# A minibinder on the helical face of a DUF86 protein

The binder covers a mostly helical surface of a DUF86 domain-containing protein from Herbaspirillum, where leucine, isoleucine, methionine and alanine side chains lie among charged and polar ones. The binder itself is a helical miniprotein of 92 residues.

Target sequence: MLNSHAQDIASRYMLIVTRLAEMAGANLIVGDLVRAATRNCLVAMHAAGAECAEIRRWVGGLIGEHISSSAIPNARAMDTWVNARNHMEFLLFIEEHDELAGRAGFNAQRAKTFH

Starting binder: SKDEAYEEILKLALKAFSEKEGFTKKQKKLIRKEVKKGYKKAKKAKTMKELEKLLDKYEKEMKKKYPDPQFAGIIAAIKVIVALIVLMGDLL

A model of the two together, with the target as the first chain:
């Protein structure tokens, strides 16, 4: 269902968040990096042809599985993964509502001229 | 663009390290210079395994160039920042 290009992007994203969680565990403040990485992941997966539902299931599943099955060493590392998932859901919600709001005559044209 | 992504990621990563390490303005300038050099080498990697090898090689080069133990934290930060820029920049 999710194409291999999008799967590779999601895998790279998981490695990035793993490093950010390690940094958070070492007391670095990484919230802005988490948000930037998450946004870039979703933009790239969407450009690769993944739909929001596919992204939510695949990436959300990977994060959930990691949280459940891994020994995450401290609260800050755990918070990093939770924040990544929460930000992903937030961005997907916005994108889904932009698609629904893409009504003729006003918002669709603005969305297309993003650049 | 990749140039805009580079600068955004560099600024965010440097901020995170500086808040913990307290890097001086001179140290930040050194980090920016070495990150640029490391990125040029590391961006050639086509696989994660190749990226790790390139980063380790560059780290060894930096340890030779800056052998004083006071640079260990700076070298570690540079390595992590280069890795983040390559990984996050490839996301676009």
């Amino acid at each position: 269902m999710l194409n291999s290009h999008a799967q590779d992007i999601a895998s790279r994203y998981m490695l990035i968040v793993t490093r950010l969680a390690e940094m958070a565990g070492a007391n670095l403040i990484v919230g802005d990096l988490v948000r930037a990485a998450t946004r870039n992941c979703l933009v790239a997966m969407h450009a690769a042809g993944a739909e929001c539902a596919e992204i939510r299931r695949w990436v959300g599943g990977l994060i959930g599985e990691h949280i459940s099955s891994s020994a995450i060493p401290n609260a800050r590392a755990m918070d990093t993964w939770v924040n990544a998932r929460n930000h992903m859901e937030f961005l997907l919600f916005i994108e889904e509502h932009d698609e629904l709001a893409g009504r003729a005559g006003f918002n669709a044209q603005r969305a297309k001229t993003f650049h | 663009s990749k140039d805009e992504a580079y600068e955004e990621i560099l600024k965010l990563a440097l901020k995170a390290f500086s808040e913990k390490e307290g890097f001086t303005k001179k140290q930040k300038k050194l980090i920016r210079k070495e990150v640029k050099k490391g990125y040029k080498k590391a961006k050639k990697a086509k696989t994660m395994k190749e990226l790790e090898k390139l980063l380790d090689k560059y780290e060894k080069e930096m340890k030779k160039k800056y052998p004083d133990p006071q640079f260990a934290g700076i070298i570690a930060a540079i390595k992590v920042i280069v890795a983040l820029i390559v990984l996050m920049g490839d996301l676009l």

At the start, the binder's first helix meets target Met23, Leu28, Asp32 and Leu33. Its fourth helix lies against target Ile16, Leu20 and Met23, and the tail beyond it reaches target Arg12, Asn40 and Cys41.

Every structure and every gain or loss of binding here is a computed prediction, unconfirmed by measurement. Each step modifies the best design so far, and its replacements are carried forward only if they improve on it. Residues belong to the binder unless marked as the target's.

## The fourth helix and the tail

What does p.Leu84His, in the fourth helix, do to the starting design?

Predicted binding is much weaker. Leu84 rests against target Leu20 and Met23, whereas the histidine variant cannot be placed reliably on the target. A polar ring is probably a poor substitute for leucine among these hydrocarbon-rich side chains.

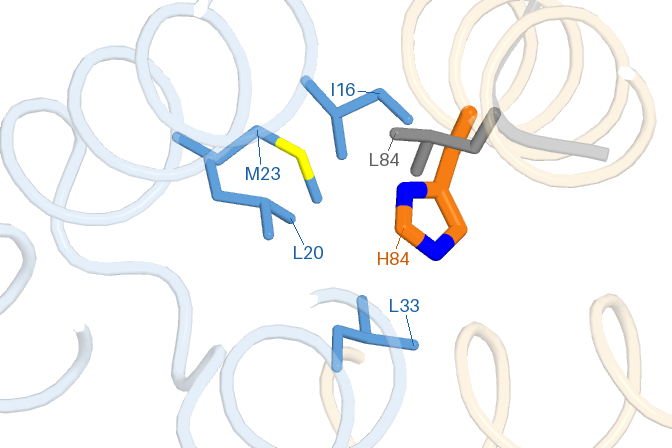
The p.Leu84His site, with the old side chain gray, the new one orange, and target Ile16, Leu20, Met23 and Leu33 blue. Throughout, dashed lines are the polar contacts of just the one model drawn; a bond that most other predictions lack is treated as absent in the text.

How does the design respond to p.Val80Ile/p.Leu87Tyr/p.Leu91Tyr?

It becomes a far poorer predicted binder. Originally Val80 touches target Met23, Leu87 touches target Ile16, and Leu91 nestles among target Arg12, Ile16, Asn40 and Cys41. No dependable arrangement emerges afterwards. The larger side chains may crowd the interface, but no single replacement can be blamed.

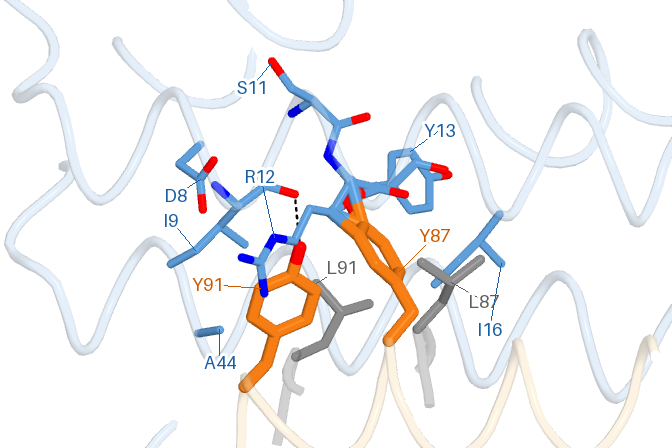
The p.Leu87Tyr/p.Leu91Tyr replacements near target Ile9, Arg12, Tyr13 and Ile16.

What follows from p.Asp90Ser in the tail?

The modelled interaction gets stronger, and Ser90 is kept. Asp90 forms a salt bridge with target Arg12; serine stays against that arginine and hydrogen-bonds to it instead. Leu91 also gains contact with target Tyr13. A small, neutral side chain may let the tail settle more comfortably, outweighing the lost charge pair.

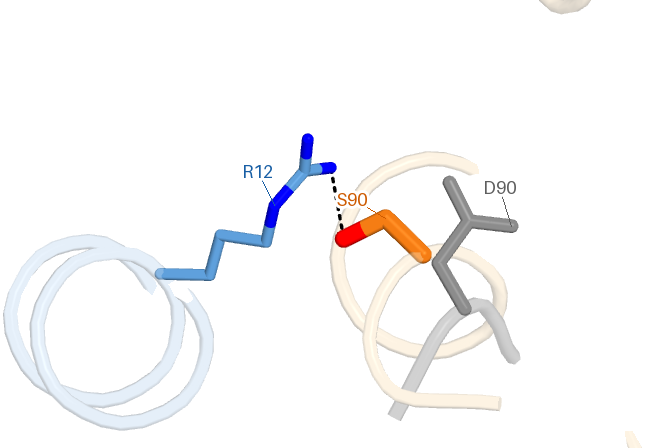
The p.Asp90Ser replacement beside target Arg12.

## The first helix and its surroundings

Does p.Leu12Ile, an exchange of isomers in the first helix, make a difference?

It is predicted to destabilize the complex greatly. Both side chains lie against target Asp32 and Leu33. Elsewhere, Leu91 loses target Tyr13, while Lys20 gains target Asn27 and Glu52 pairs with target Arg19. These contacts do not explain so large a loss, though isoleucine's branching near the backbone may fit the helix less well.

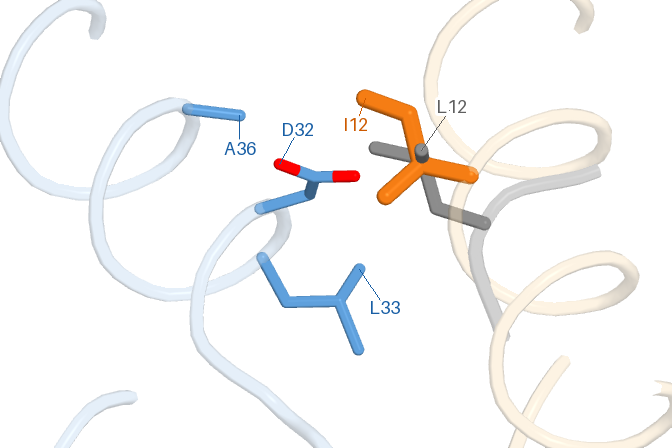
The p.Leu12Ile replacement facing target Asp32, Leu33 and Ala36.

What is the combined effect of p.Ala5Met/p.Glu8Ile/p.Ser90Glu?

The modelled interaction gets much weaker. Ala5 and Glu8 both touch target Phe114, but their hydrophobic successors find no lasting partner. Glu90 trades serine's hydrogen bond for a salt bridge to target Arg12, and Leu91 loses contact with that arginine. Whichever replacement is responsible, restoring the charge pair does not compensate.

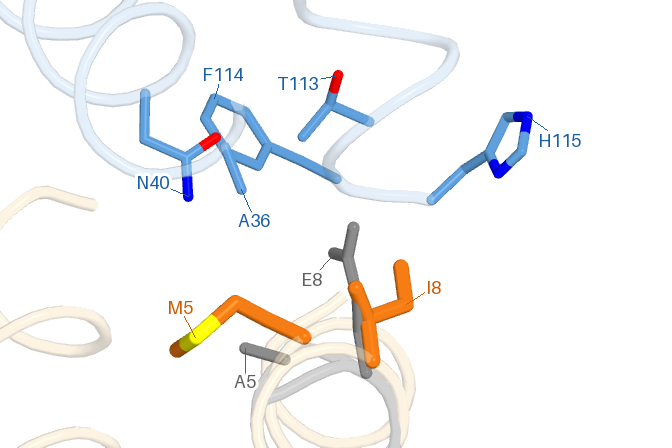
The p.Ala5Met/p.Glu8Ile replacements with target Ala36, Asn40 and Phe114.

How does p.Lys20Gly, farther along the first helix, fare?

This variant is a much poorer predicted binder. Lys20 leans on target Leu28 and hydrogen-bonds to the backbone of target Ala26. Glycine does neither, and Leu91 also loses target Arg12 and Tyr13. Lysine's long stem and polar tip seem suited to this edge, and glycine may loosen the helix as well.

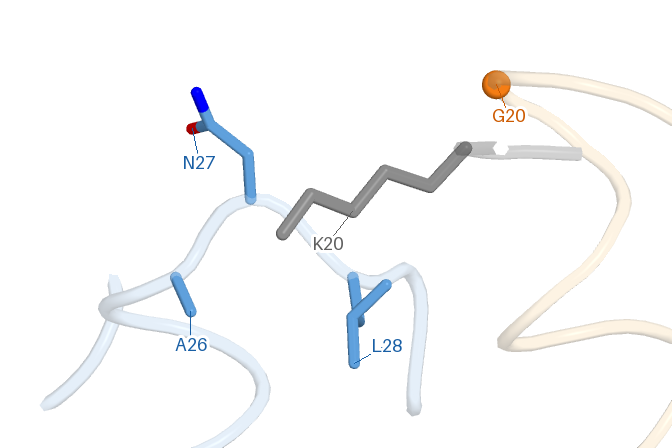
The p.Lys20Gly replacement next to target Ala26, Asn27 and Leu28.

What happens with p.Ala5Asn, near the start of the chain?

Predicted binding is stronger, so Asn5 joins Ser90 in the best design so far. Alanine's contact with target Phe114 gives way to a glancing one with target Asn40. Meanwhile Lys20 gains target Asn27 but loses its hydrogen bond to target Ala26. An amide may suit the polar neighbour, although so light a contact hardly explains the gain.

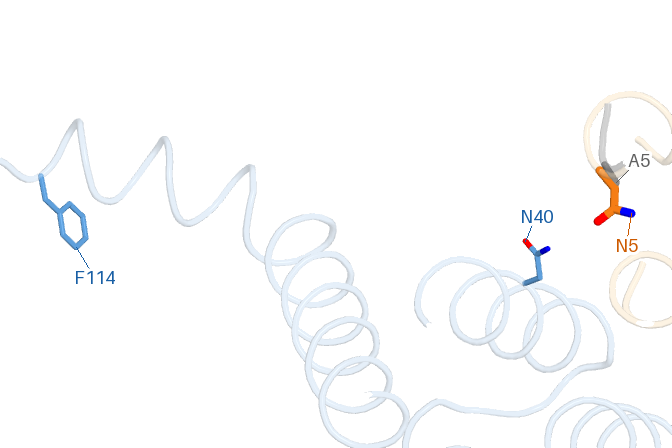
The p.Ala5Asn replacement with target Asn40 and Phe114.

With Asn5 in place, what does p.Leu12Ile do?

It makes the modelled interaction far weaker again. Isoleucine still meets target Asp32 and Leu33, but Leu84 loses target Leu20, and Lys20 switches from target Asn27 back to the backbone of target Ala26. The repeated result suggests that side-chain shape matters at position 12 even when its partners stay the same.

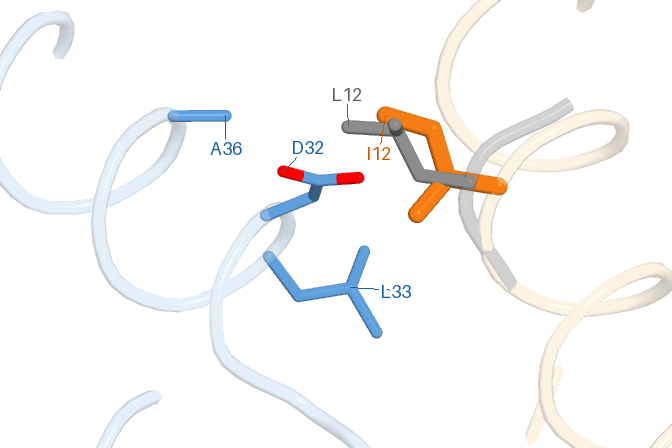
The p.Leu12Ile site with target Asp32, Leu33 and Ala36.

Where does p.Glu8Asn/p.Leu12Ile/p.Leu84Tyr lead?

Predicted binding is far weaker, and no trustworthy complex forms in the model. The step removes the charge that pairs Glu8 with target Arg39 and puts a bulky phenol where Leu84 meets target Leu20 and Met23. Since Ile12 is already costly alone, the effects of the other replacements remain unknown.

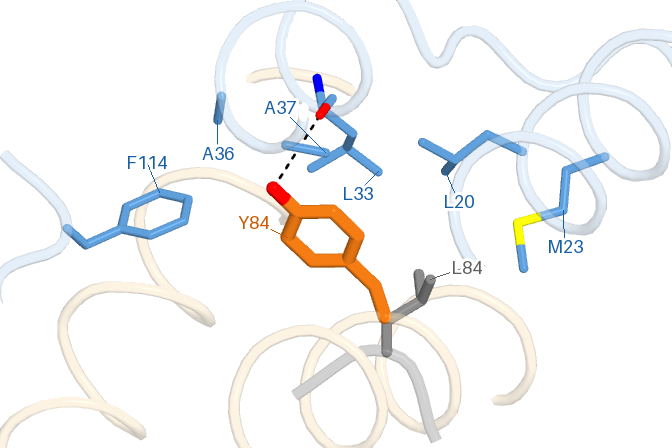
The p.Leu84Tyr replacement among target Leu20, Met23, Leu33, Ala36 and Ala37.

## Across the binder's helices

What comes of adding a charge to the fourth helix with p.Val80Arg?

Predicted binding stays about the same, and the replacement is not kept. Valine touches target Met23, while arginine has no consistent partner. The valine contact therefore appears dispensable.

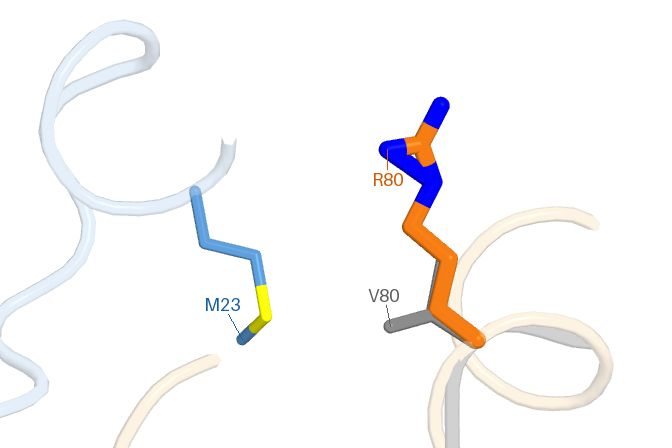
The p.Val80Arg replacement beside target Met23.

How does p.Arg32Lys, in the second helix, affect the complex?

Its predicted stability is essentially unchanged, so Arg32 stays. Neither side chain makes sustained contact with the target, and both are positive, which plausibly leaves the interface undisturbed.

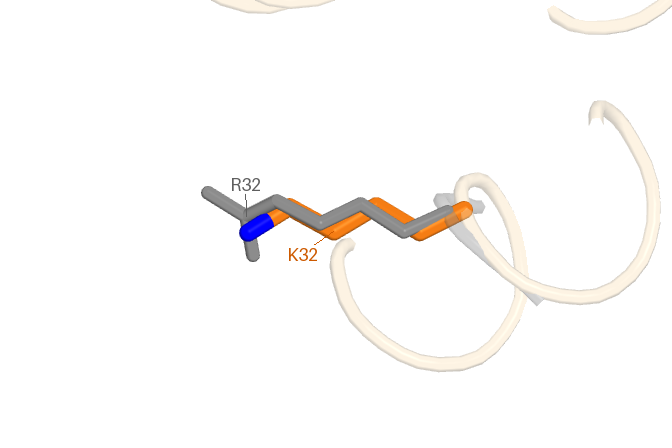
The p.Arg32Lys replacement, with no target residue near enough to show.

What is the result of p.Leu12Arg in the first helix?

It is predicted to destabilize the complex severely. Arginine retains leucine's contacts with target Asp32 and Leu33, adds a salt bridge to that aspartate and reaches target Phe114. Lys20 again exchanges target Asn27 for the backbone of target Ala26. The added contacts do not account for the loss; perhaps leucine's fit is worth more than a charge pair that must shed water to form.

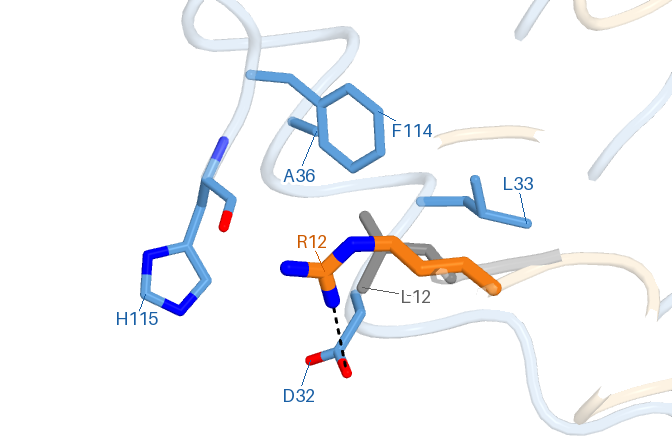
The p.Leu12Arg replacement with target Asp32, Leu33, Ala36 and Phe114.

Does p.Leu84Ile change anything in the fourth helix?

The modelled interaction gets weaker. Leucine spans target Leu20 and Met23, while isoleucine holds only the methionine, and Lys20 makes the same switch as in the previous step. Hydrophobicity alone seems insufficient at position 84, where leucine's reach may matter too.

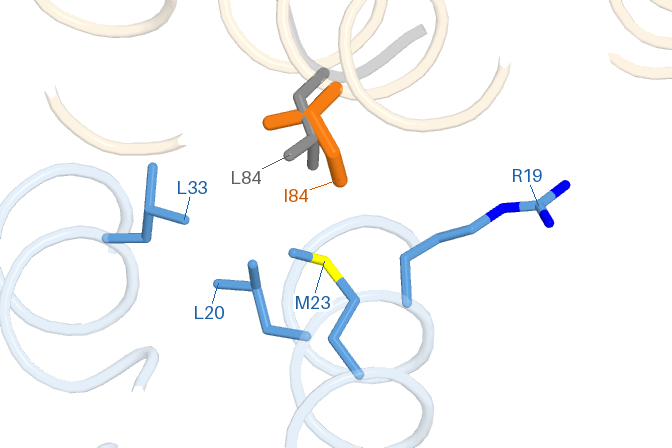
The p.Leu84Ile replacement opposite target Arg19, Leu20, Met23 and Leu33.

What do p.Pro67Lys/p.Ala77Glu/p.Val80Arg, in a loop and the fourth helix, do together?

They are predicted to stabilize the complex, and all three are carried forward. Ala77 has no regular partner, but Glu77 forms a salt bridge with target Arg19 and lies against target Met23. Arg80 gives up valine's contact with that methionine and sits near target Arg19, a potentially repulsive pairing. Position 67 has no stable target contact before or after.

The binder also shifts. Asn5 hydrogen-bonds to target Asn40, Ala13 meets target Leu33 and Met48 meets target Arg12, while Leu84 leaves target Leu20 and Met23 and Leu87 leaves target Ile16. Glu77 is a plausible contributor, given that Arg80 alone changes little, but no variant isolates it.

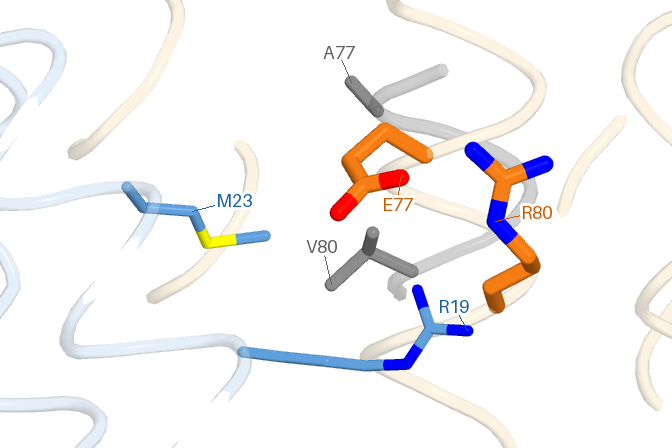
The p.Ala77Glu/p.Val80Arg replacements near target Arg19 and Met23, with the previous binder superimposed on the new placement.

In this shifted arrangement, how does p.Leu84Ile perform?

Predicted binding is much weaker. Leu84 now rests on target Ile16 and Arg19, whereas isoleucine meets target Arg19 and Leu20. Ile81 loses target Leu20, and Met88 loses both its contact with target Asn40 and a backbone hydrogen bond with target Arg12. The altered branching appears to disturb the neighbours' packing.

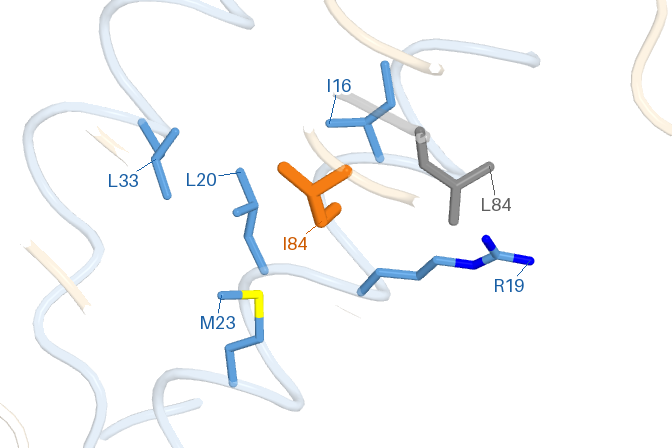
The p.Leu84Ile replacement with target Ile16, Arg19, Leu20 and Met23, the previous binder overlaid on the new placement.

## The helical face and its edges

What becomes of the complex with p.Ala16Glu/p.Ile81Pro/p.Ser90Gly?

The step is predicted to destabilize it greatly, leaving the binder's position uncertain. Beforehand, Ala16 grazes target Leu28, Ile29 and Leu33, Ile81 sits against target Arg19, Leu20 and Met23, and Ser90 has a backbone hydrogen bond with target Arg12. A charge beside hydrophobic residues, a proline within a helix and a floppier tail could each contribute.

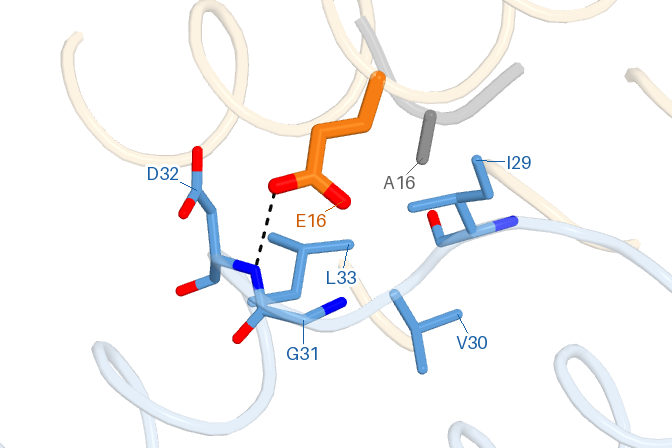
The p.Ala16Glu replacement near target Ile29, Asp32 and Leu33.

How does p.Glu8Gln/p.Ala16Tyr/p.Arg80Tyr compare with the best design so far?

It is a far poorer predicted binder, and it sits differently on the target. Gln8 touches target Leu33 in place of glutamate's salt bridge to target Arg39. Tyr16 reaches target Met23, Ala26 and Leu28, and Tyr80 lies against target Arg19, removing the like-charge pairing. The lost salt bridge or the bulk at position 16 may displace the binder, but the causes cannot be separated.

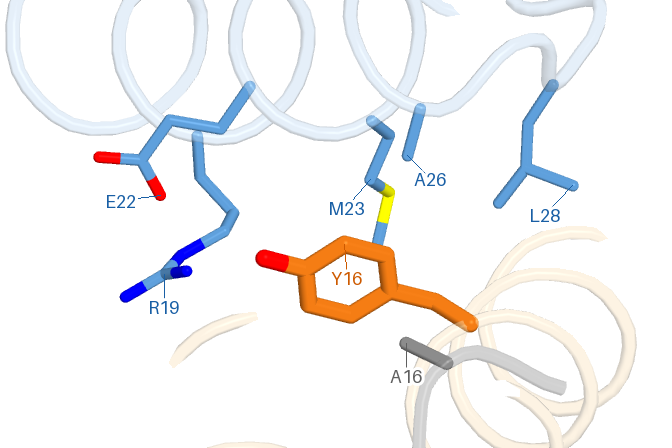
The p.Ala16Tyr replacement by target Met23, Ala26 and Leu28, with the previous binder aligned to the new placement.

What does adding a hydroxyl to the first helix through p.Phe17Tyr do?

The modelled interaction is about as strong as before, and Phe17 is retained. Either ring lies against target Met23 and Leu28, suggesting that the hydroxyl is tolerated but adds little.

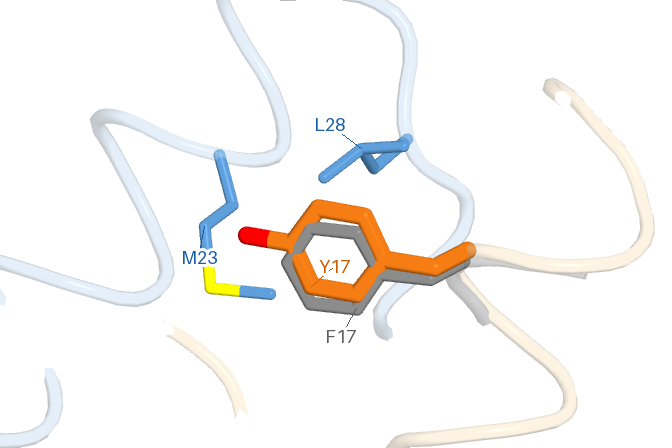
The p.Phe17Tyr replacement against target Met23 and Leu28.

What is the effect of p.Glu4Arg/p.Leu12Ser/p.Leu91Ala, in the first helix and tail?

Predicted binding becomes much weaker, with no convincing bound structure. Glu4 has no persistent partner, but Leu12 covers target Asp32 and Leu33, and Leu91 now touches target His5. Shortening both leucines probably sacrifices packing. That fits the sensitivity of position 12, without showing that it is the cause here.

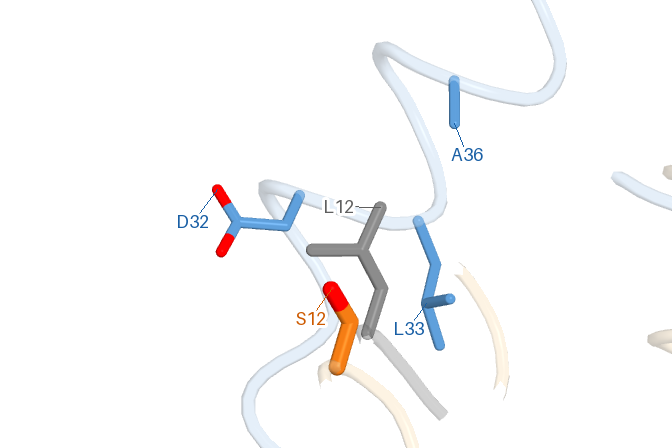
The p.Leu12Ser replacement facing target Asp32, Leu33 and Ala36.

## The whole interface

The best design overall carries p.Ala5Asn/p.Pro67Lys/p.Ala77Glu/p.Val80Arg/p.Asp90Ser. It is a far better predicted binder than the starting design, and its interface is modelled with confidence.

Final binder: SKDENYEEILKLALKAFSEKEGFTKKQKKLIRKEVKKGYKKAKKAKTMKELEKLLDKYEKEMKKKYKDPQFAGIIAEIKRIVALIVLMGSLL

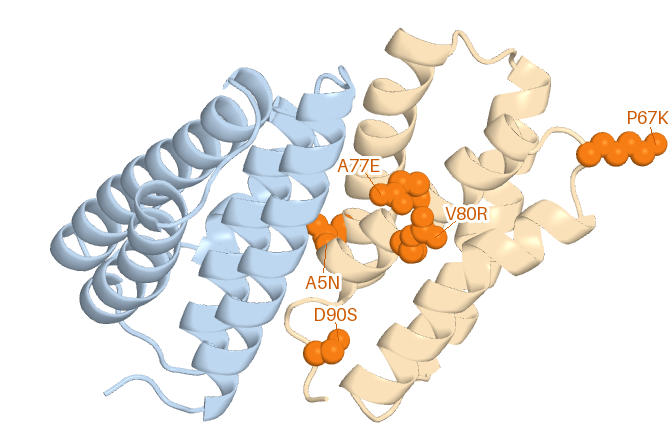
The final complex, with the target pale blue, the binder pale orange and side chains that differ from the start as orange spheres.

The predictions favor a closely fitted hydrophobic core. Leucine is preferred at position 12, against target Asp32 and Leu33, and at position 84, against target Ile16 and Arg19; even isoleucine weakens predicted binding at both. Ile81, Ile85 and Met88 extend the packing over target Tyr13, Ile16, Leu20, Met23 and Ala37, though none is tested alone. Position 17 accepts phenylalanine or tyrosine.

Around this core, the predictions favor lysine at position 20, reaching target Ala26 and Leu28, asparagine at position 5 near target Asn40, and a small, neutral serine at position 90 beside target Arg12. The best model also pairs Glu8, Lys15 and Glu77 with target Arg39, Asp32 and Arg19, respectively, although their separate contributions are unknown.

The predictions argue against reshaping the leucines at positions 12 and 84, making them polar, or stripping the side chain from position 20. Combinations that put tyrosine in place of aliphatic interface residues, or proline into the fourth helix, also fare poorly. On this surface, an extra salt bridge does not by itself make a better predicted binder.